A phenylalanine near the target's C-terminus, one helical turn past another, gave this site an aromatic patch bordered by lysine and arginine. The target was a DUF1232 domain-containing protein from Thermoactinomycetaceae, and the binder was a helical minibinder of 93 residues.

Target sequence: MKQKNKIIAMLQVLKKEAMTKEGEKKIIDQFNRKVESVGGIQALIHKLKVMYHYFRDPGVSMKKKGLVGAALLYFILPTDVIFDWLPMVGYIDDMAAVLFVWRFLSKELERFEQGKELN

Starting binder: SKLKRLIEEIIKLSKKVKKRVDEDVKDVIQMMIDITYEYMDKGKYKNALGSLQLGIGSTFILLEGDEDDKIVKENLEKIVDLLNEAQEEAENQ

A model of the two together, with the target as the first chain:
């Protein structure tokens, strides 16, 4: 199979995995523990939790859900697990994908949060 | 530097793609460009490359088989080739 770019292929693999039952289970099972490793950065923990709930909501756009799911898996999974397939280490730390996607979707994620947390 | 020139060429091609895609894809490309320049202004060229990788990866996810525009396809292929070259250059520094 031809690979055109390893990072792009990795993101597509992560998106595909996040949209499976197995990938969703990894996110559910590992999200809270990985968030604890972020420590006391409350604004970052908040963003992660909003993205987690957005990913799990059946009413959100499938394309954007896939993008959020890819970012969450990148945050959750150890780099060596993800890249055993794709022998590629970019200059993307484990938080960079989450912050990139948050910035892209910030208005939608904030509106989503307001709809969930007004009560 | 060679990495800086590669990053700028990727931005140039990304602007051509941006002109021909839907609003969500335009937005992600513009944000990618903005973040890339923020890192470039700080001299953090490896981080700038990372933001390009995230932005182009996100672009492919959002396009997901919907793109028929030959110019978009051709420029994305060139961008991917330049990303591969930039990654190799960054690893040699």
């Amino acid at each position: 199979m031809k690979q055109k770019n390893k990072i792009i292929a990795m993101l597509q693999v992560l998106k595909k995995e996040a949209m499976t039952k197995e990938g969703e289970k990894k996110i559910i099972d590992q999200f809270n523990r990985k968030v604890e490793s972020v420590g006391g950065i409350q604004a970052l923990i908040h963003k992660l939790k909003v993205m987690y709930h957005y990913f799990r909501d059946p009413g959100v756009s499938m394309k954007k859900k896939g993008l959020v799911g890819a970012a969450l898996l990148y945050f959750i999974l150890p780099t060596d697990v993800i890249f055993d397939w794709l022998p590629m280490v970019g200059y993307i730390d484990d938080m960079a994908a989450v912050l990139f996607v948050w910035r892209f979707l910030s208005k939608e994620l904030e509106r989503f949060e307001q709809g969930k947390e007004l009560n | 530097s060679k990495l800086k020139r590669l990053i700028e060429e990727i931005i140039k091609l990304s602007k051509k793609v941006k002109k021909r895609v839907d609003e969500d894809v335009k937005d992600v490309i513009q944000m990618m460009i903005d973040i890339t320049y923020e890192y470039m202004d700080k001299g953090k060229y490896k981080n700038a490359l990372g933001s390009l990788q995230l932005g182009i990866g996100s672009t492919f996810i959002l396009l997901e088989g919907d793109e028929d525009d030959k110019i978009v396809k051709e420029n994305l292929e060139k961008i991917v080739d330049l990303l591969n070259e930039a990654q190799e250059e960054a690893e040699n520094q």

All structures and outcomes here came from computation, and none was measured in an experiment.

That phenylalanine was F104, and its neighbour was F100. The binder's second helix covered both, its third lay along target I7, I8, L11 and L67, and the following loop offered acidic side chains to target K15 and K63. Each design was built on and compared with the template, meaning the best binder so far. Substitutions always refer to the binder.

The substitution F60→K weakened the modelled interaction. In helix 3, the phenylalanine had rested against target I8, and with lysine there the binder could not be placed reliably. Losing that hydrophobic contact may have mattered in this background. The starting binder remained the template.

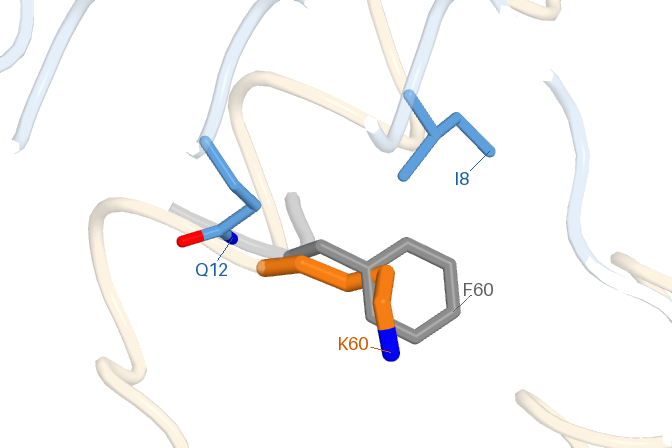
F60→K near target I8 and Q12, with the old side chain gray, the new one orange and target residues blue. Here and below, any dashes link polar atoms that lie close in one sampled model; the text follows the consensus of the predictions, so the two can differ.

With I71→E, in helix 4, the predicted interaction stayed about the same. Neither side chain made a lasting contact with the target, which probably explains the indifference, and the substitution was not kept.

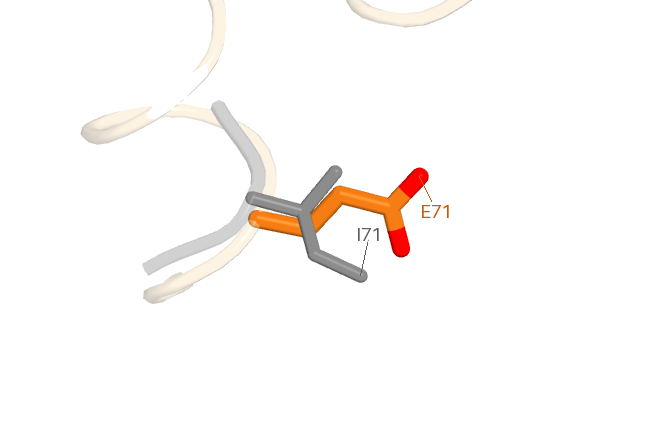
I71→E, with no target residue close enough to draw.

M31→D, in helix 2, gave a weaker modelled interaction and was dropped. Methionine had lain across target F100, R103 and F104, whereas the aspartate design found no dependable pose. A short, charged side chain was probably costly to strip of water beside the aromatic rings, even with an arginine nearby.

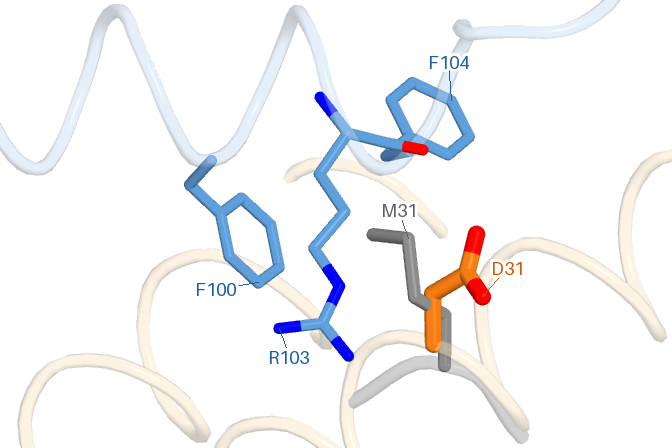
M31→D beside target F100, R103 and F104.

Together, V28→G, M31→N and F60→K made the modelled interaction much stronger. Binder V28 had touched target F100 and F104, while glycine only grazed F104. Binder N31 gave up methionine's aromatic contacts but stayed against target R103 and hydrogen-bonded to its backbone, something a neutral amide does well. Binder K60 had no steady partner. Elsewhere, binder D27 and D24 gained salt bridges to target K107 and R111, respectively.

Smaller side chains may have let helix 2 settle differently, but no single substitution could take the credit, and F60→K had been harmful alone. This design became the template, with all three carried forward.

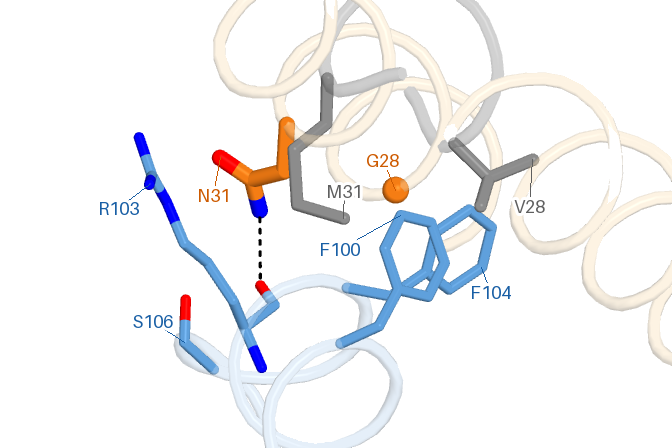
M31→N and V28→G with target F100, R103, F104 and S106.

E77→K left the computed interaction essentially unchanged. This helix 4 position held no stable target contact with either charge. Binder D24 lost its bridge to target R111 at little apparent cost, and the template was retained.

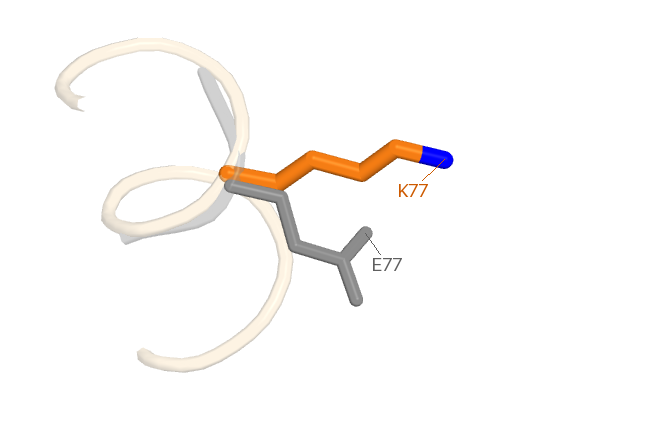
E77→K, with no target residue near enough to be shown.

The modelled interaction became much weaker with K46→M, G57→K and I61→V, all in helix 3. Binder M46 kept the contact with target Y91 and added M88. Binder G57 had sat lightly against target I8 and L11, but lysine found no steady partner. Binder I61 had nestled among target L11, K15 and L67, whereas valine merely brushed K63. The pose shifted, perhaps because the lysine lacked room or the valine filled too little. None was kept.

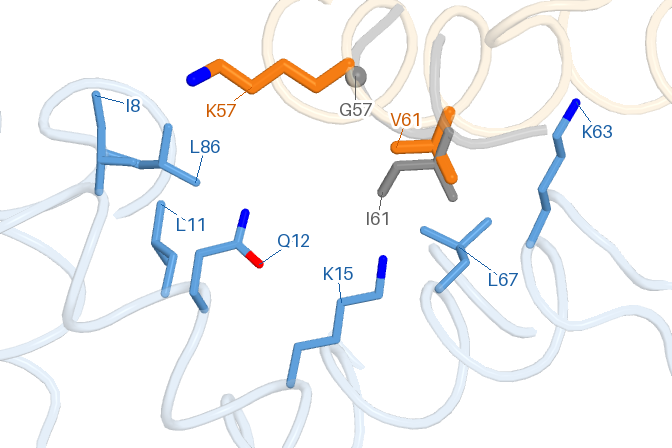
I61→V and G57→K among target residues including I8, L11, K15, K63 and L67.

Combining N47→K, Q53→V and I61→L made no real difference to the predicted interaction. Binder position 47 lost its hydrogen bonds to target D93 and the Y91 backbone, while binder V53 still touched target I7. Leucine preserved the contacts of isoleucine and also reached target Q12, as suited a hydrophobic residue of equal size. Gains and losses may have cancelled, and the template stood.

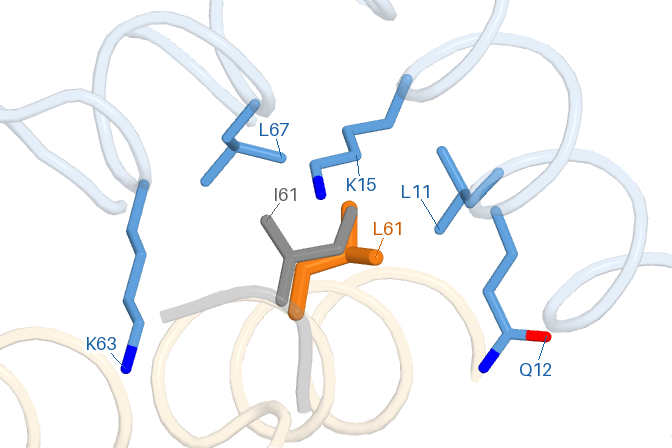
I61→L with target L11, Q12, K15, K63 and L67.

A design carrying I29→M, N47→V and I61→Q had a weaker modelled interaction and was set aside. Binder position 29 only skimmed target F104, before and after. Valine could not make the hydrogen bonds of binder N47, and binder Q61 kept target K15 but lost L11 and L67. Since those hydrogen bonds had also vanished in the previous design without a net penalty, the polar glutamine on a leucine patch was the likelier cause.

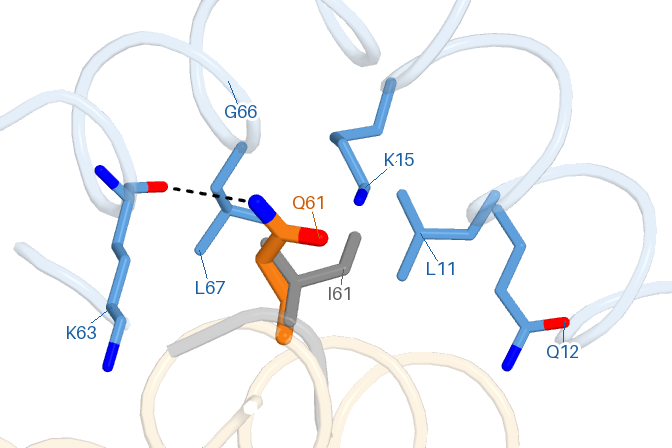
I61→Q near target L11, K15 and L67.

N47→I, Q53→W and E64→M together weakened the computed interaction. Tryptophan spread beyond target I7 onto N5 and I8, but binder position 47 again lost its hydrogen bonds. In the binder's loop, M64 kept a backbone hydrogen bond to target K63 while giving up the salt bridge to target K15. The broader packing apparently did not repay the polar losses, and the template was unchanged.

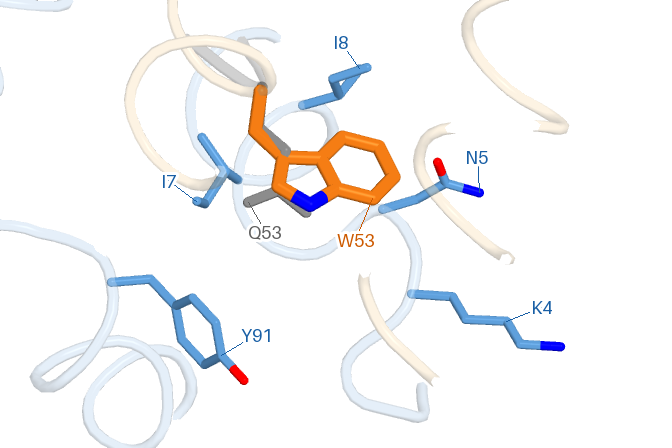
Q53→W beside target K4, N5, I7, I8 and Y91.

With G28→M, T59→M and A90→V, the modelled interaction was much weaker, and the design was discarded. Binder M28 pressed against target F104 and L105, where glycine had hardly made contact. Binder position 59 still grazed target F104, and position 90 still met target Y91. Bulk at 28 may have propped helix 2 away, consistent with binder D24 losing its packing against target K64, although that substitution was not tested alone.

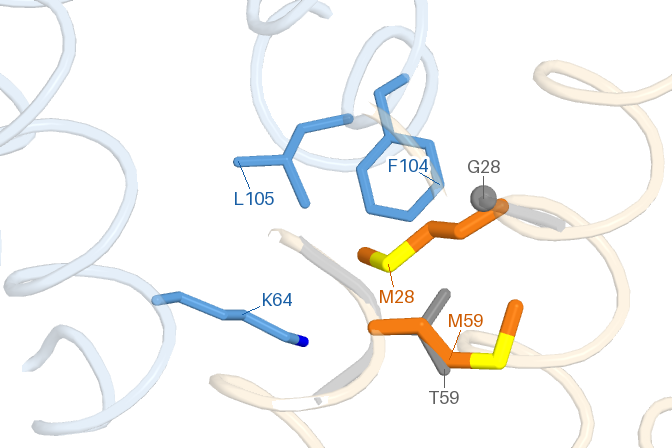
G28→M and T59→M with target K64, F104 and L105.

The substitutions G28→W, M32→Y and E64→W greatly weakened the predicted interaction, and none was adopted. No trustworthy pose emerged, so only the old contacts offered clues. Binder G28 had been just within reach of target F104, binder M32 had covered both phenylalanines, and binder E64 had paired with target K15. Crowding at the aromatic patch and loss of the charge pair were both plausible causes.

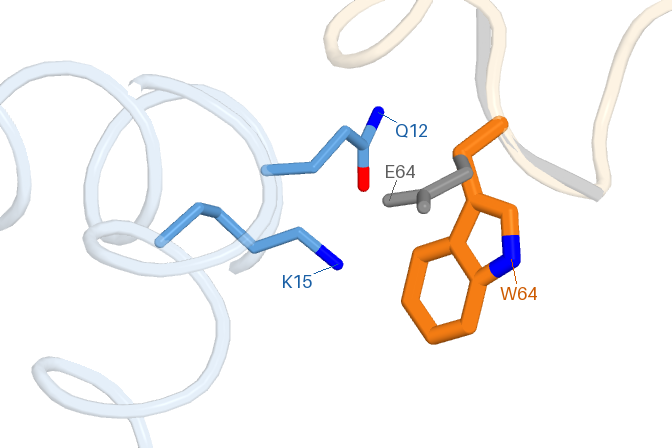
E64→W near target Q12 and K15, with the variant laid onto the template's pose.

M32→W, Q53→V and D66→Q produced a weaker modelled interaction. Tryptophan still lay on target F100 and F104, and valine on target I7. The clearest local loss was in the binder's loop, where neutral Q66 could not replace the aspartate's salt bridge to target K63. That loss may have been responsible, though the tryptophan's bulk could not be excluded. The template stayed.

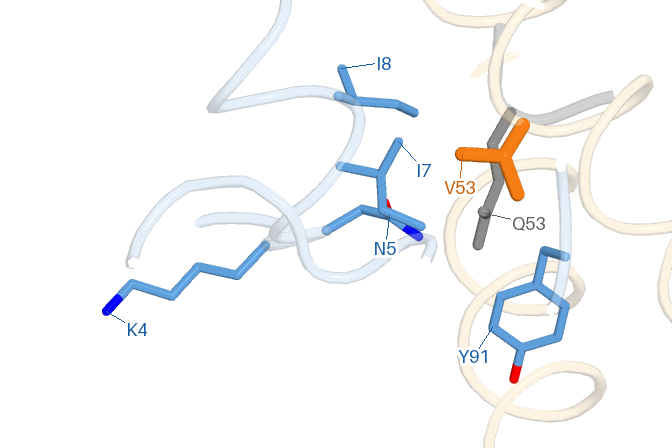
Q53→V near target N5, I7 and I8.

The computed interaction weakened with I56→E, I61→L and E64→D, so these were not carried forward. Binder position 56 lost its faint touch on target I8, while L61 made the same contacts as in the earlier leucine design. Binder D64 kept the negative charge but lost the bridge to target K15, probably because aspartate is one carbon shorter. Either that or the new charge near hydrophobic target I8 could explain the result.

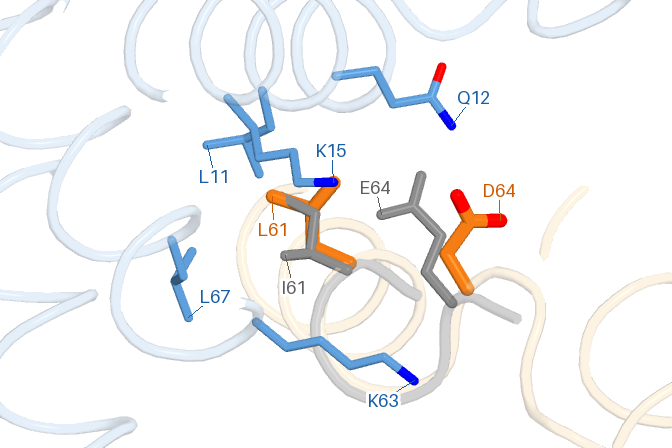
I61→L and E64→D with target L11, Q12, K15, K63 and L67.

On its own, T59→F in helix 3 made the modelled interaction weaker and was not retained. The ring made no more contact with target F104 than threonine had. Elsewhere, binder D24 lost packing against target K64, and binder N47 lost its bond to target D93. This hinted at a small rearrangement, but the local contacts did not explain the outcome.

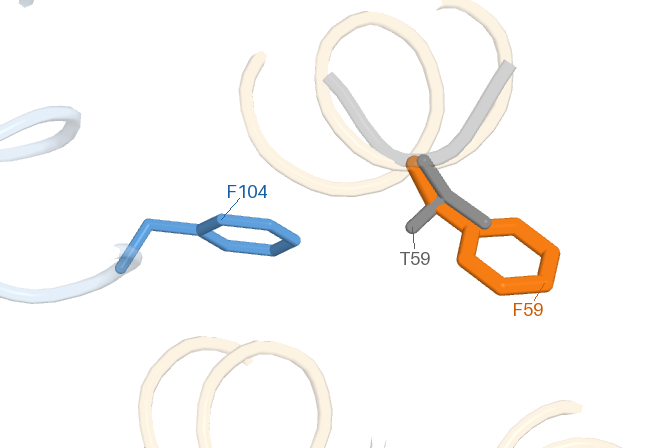
T59→F next to target F104.

On its own, I29→T in helix 2 made the modelled interaction stronger, and the design became the template. Both side chains only brushed target F104, so any benefit was probably indirect. Binder N31 gained a hydrogen bond to the backbone of target F104, binder S51 met target F100, and binder Q53 bonded to target N5. These gains apparently outweighed losses that included the bridge from binder D24 to target R111.

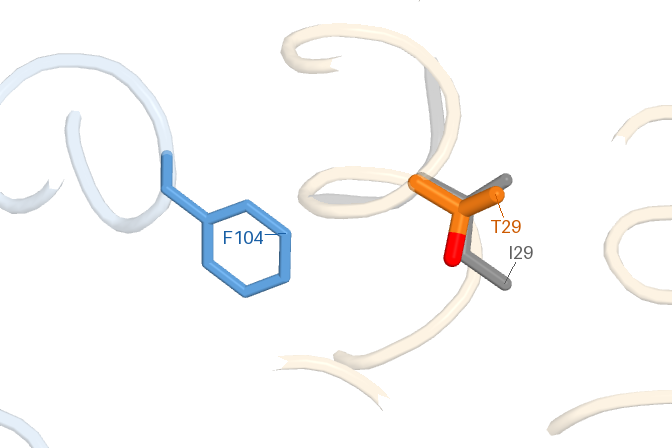
I29→T next to target F104.

E38→D, L54→V and G57→D left the predicted interaction much weaker, with no reliable pose, and the template held. Binder E38 had formed a salt bridge with target R103, and binder L54 had filled a hydrophobic hollow lined by target I7, L11, I92, A97 and F100. Shorter side chains may have fallen short of both, while aspartate at 57 would have put a charge beside target I8 and L11. Their separate effects could not be told apart.

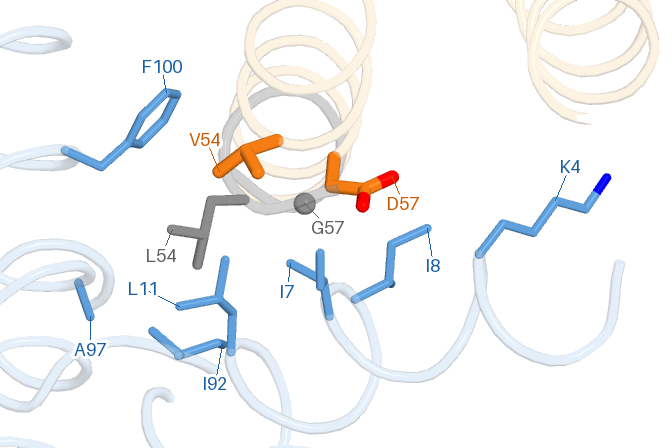
L54→V and G57→D among target residues including I7, I8, L11, I92, A97 and F100.

The best design overall carried V28→G, I29→T, M31→N and F60→K. Its interface was predicted with confidence, and its modelled interaction was much stronger than that of the starting binder.

Final binder: SKLKRLIEEIIKLSKKVKKRVDEDVKDGTQNMIDITYEYMDKGKYKNALGSLQLGIGSTKILLEGDEDDKIVKENLEKIVDLLNEAQEEAENQ

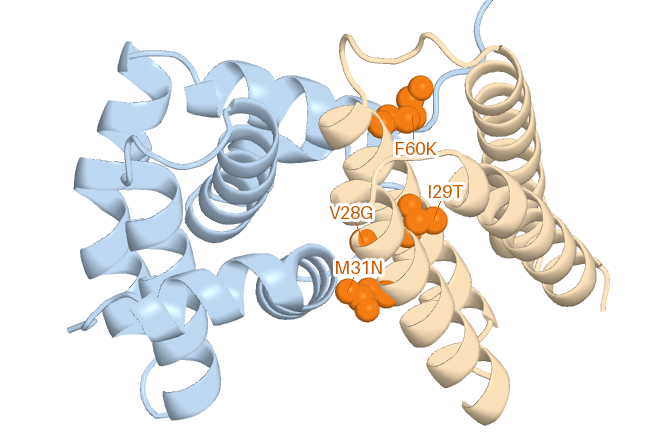
The final complex, with the target pale blue, the binder pale orange and side chains that differ from the start as orange spheres.

For this target, the predictions favored a hydrophobic centre with an acidic rim. In the centre, binder L54 filled the hollow beside target F100, isoleucine or leucine at binder position 61 covered target L11 and L67, and binder M32 and I35 lay on the aromatic patch. Beside that patch, the favored binder combination was glycine at 28, threonine at 29 and a neutral asparagine at 31 that bonded to the target backbone. On the rim, binder D24, D27, E38, E64 and D66 paired with target K64, K107, R103, K15 and K63, respectively.

The predictions disfavored aspartate at binder position 31 and phenylalanine at 59, each tested alone. With less certainty, because the substitutions came in groups, they also argued against bulk at 28, a charged residue at 57, a smaller side chain at 54, a smaller or polar one at 61, and shortening or neutralizing the acids that reached the target's positive charges.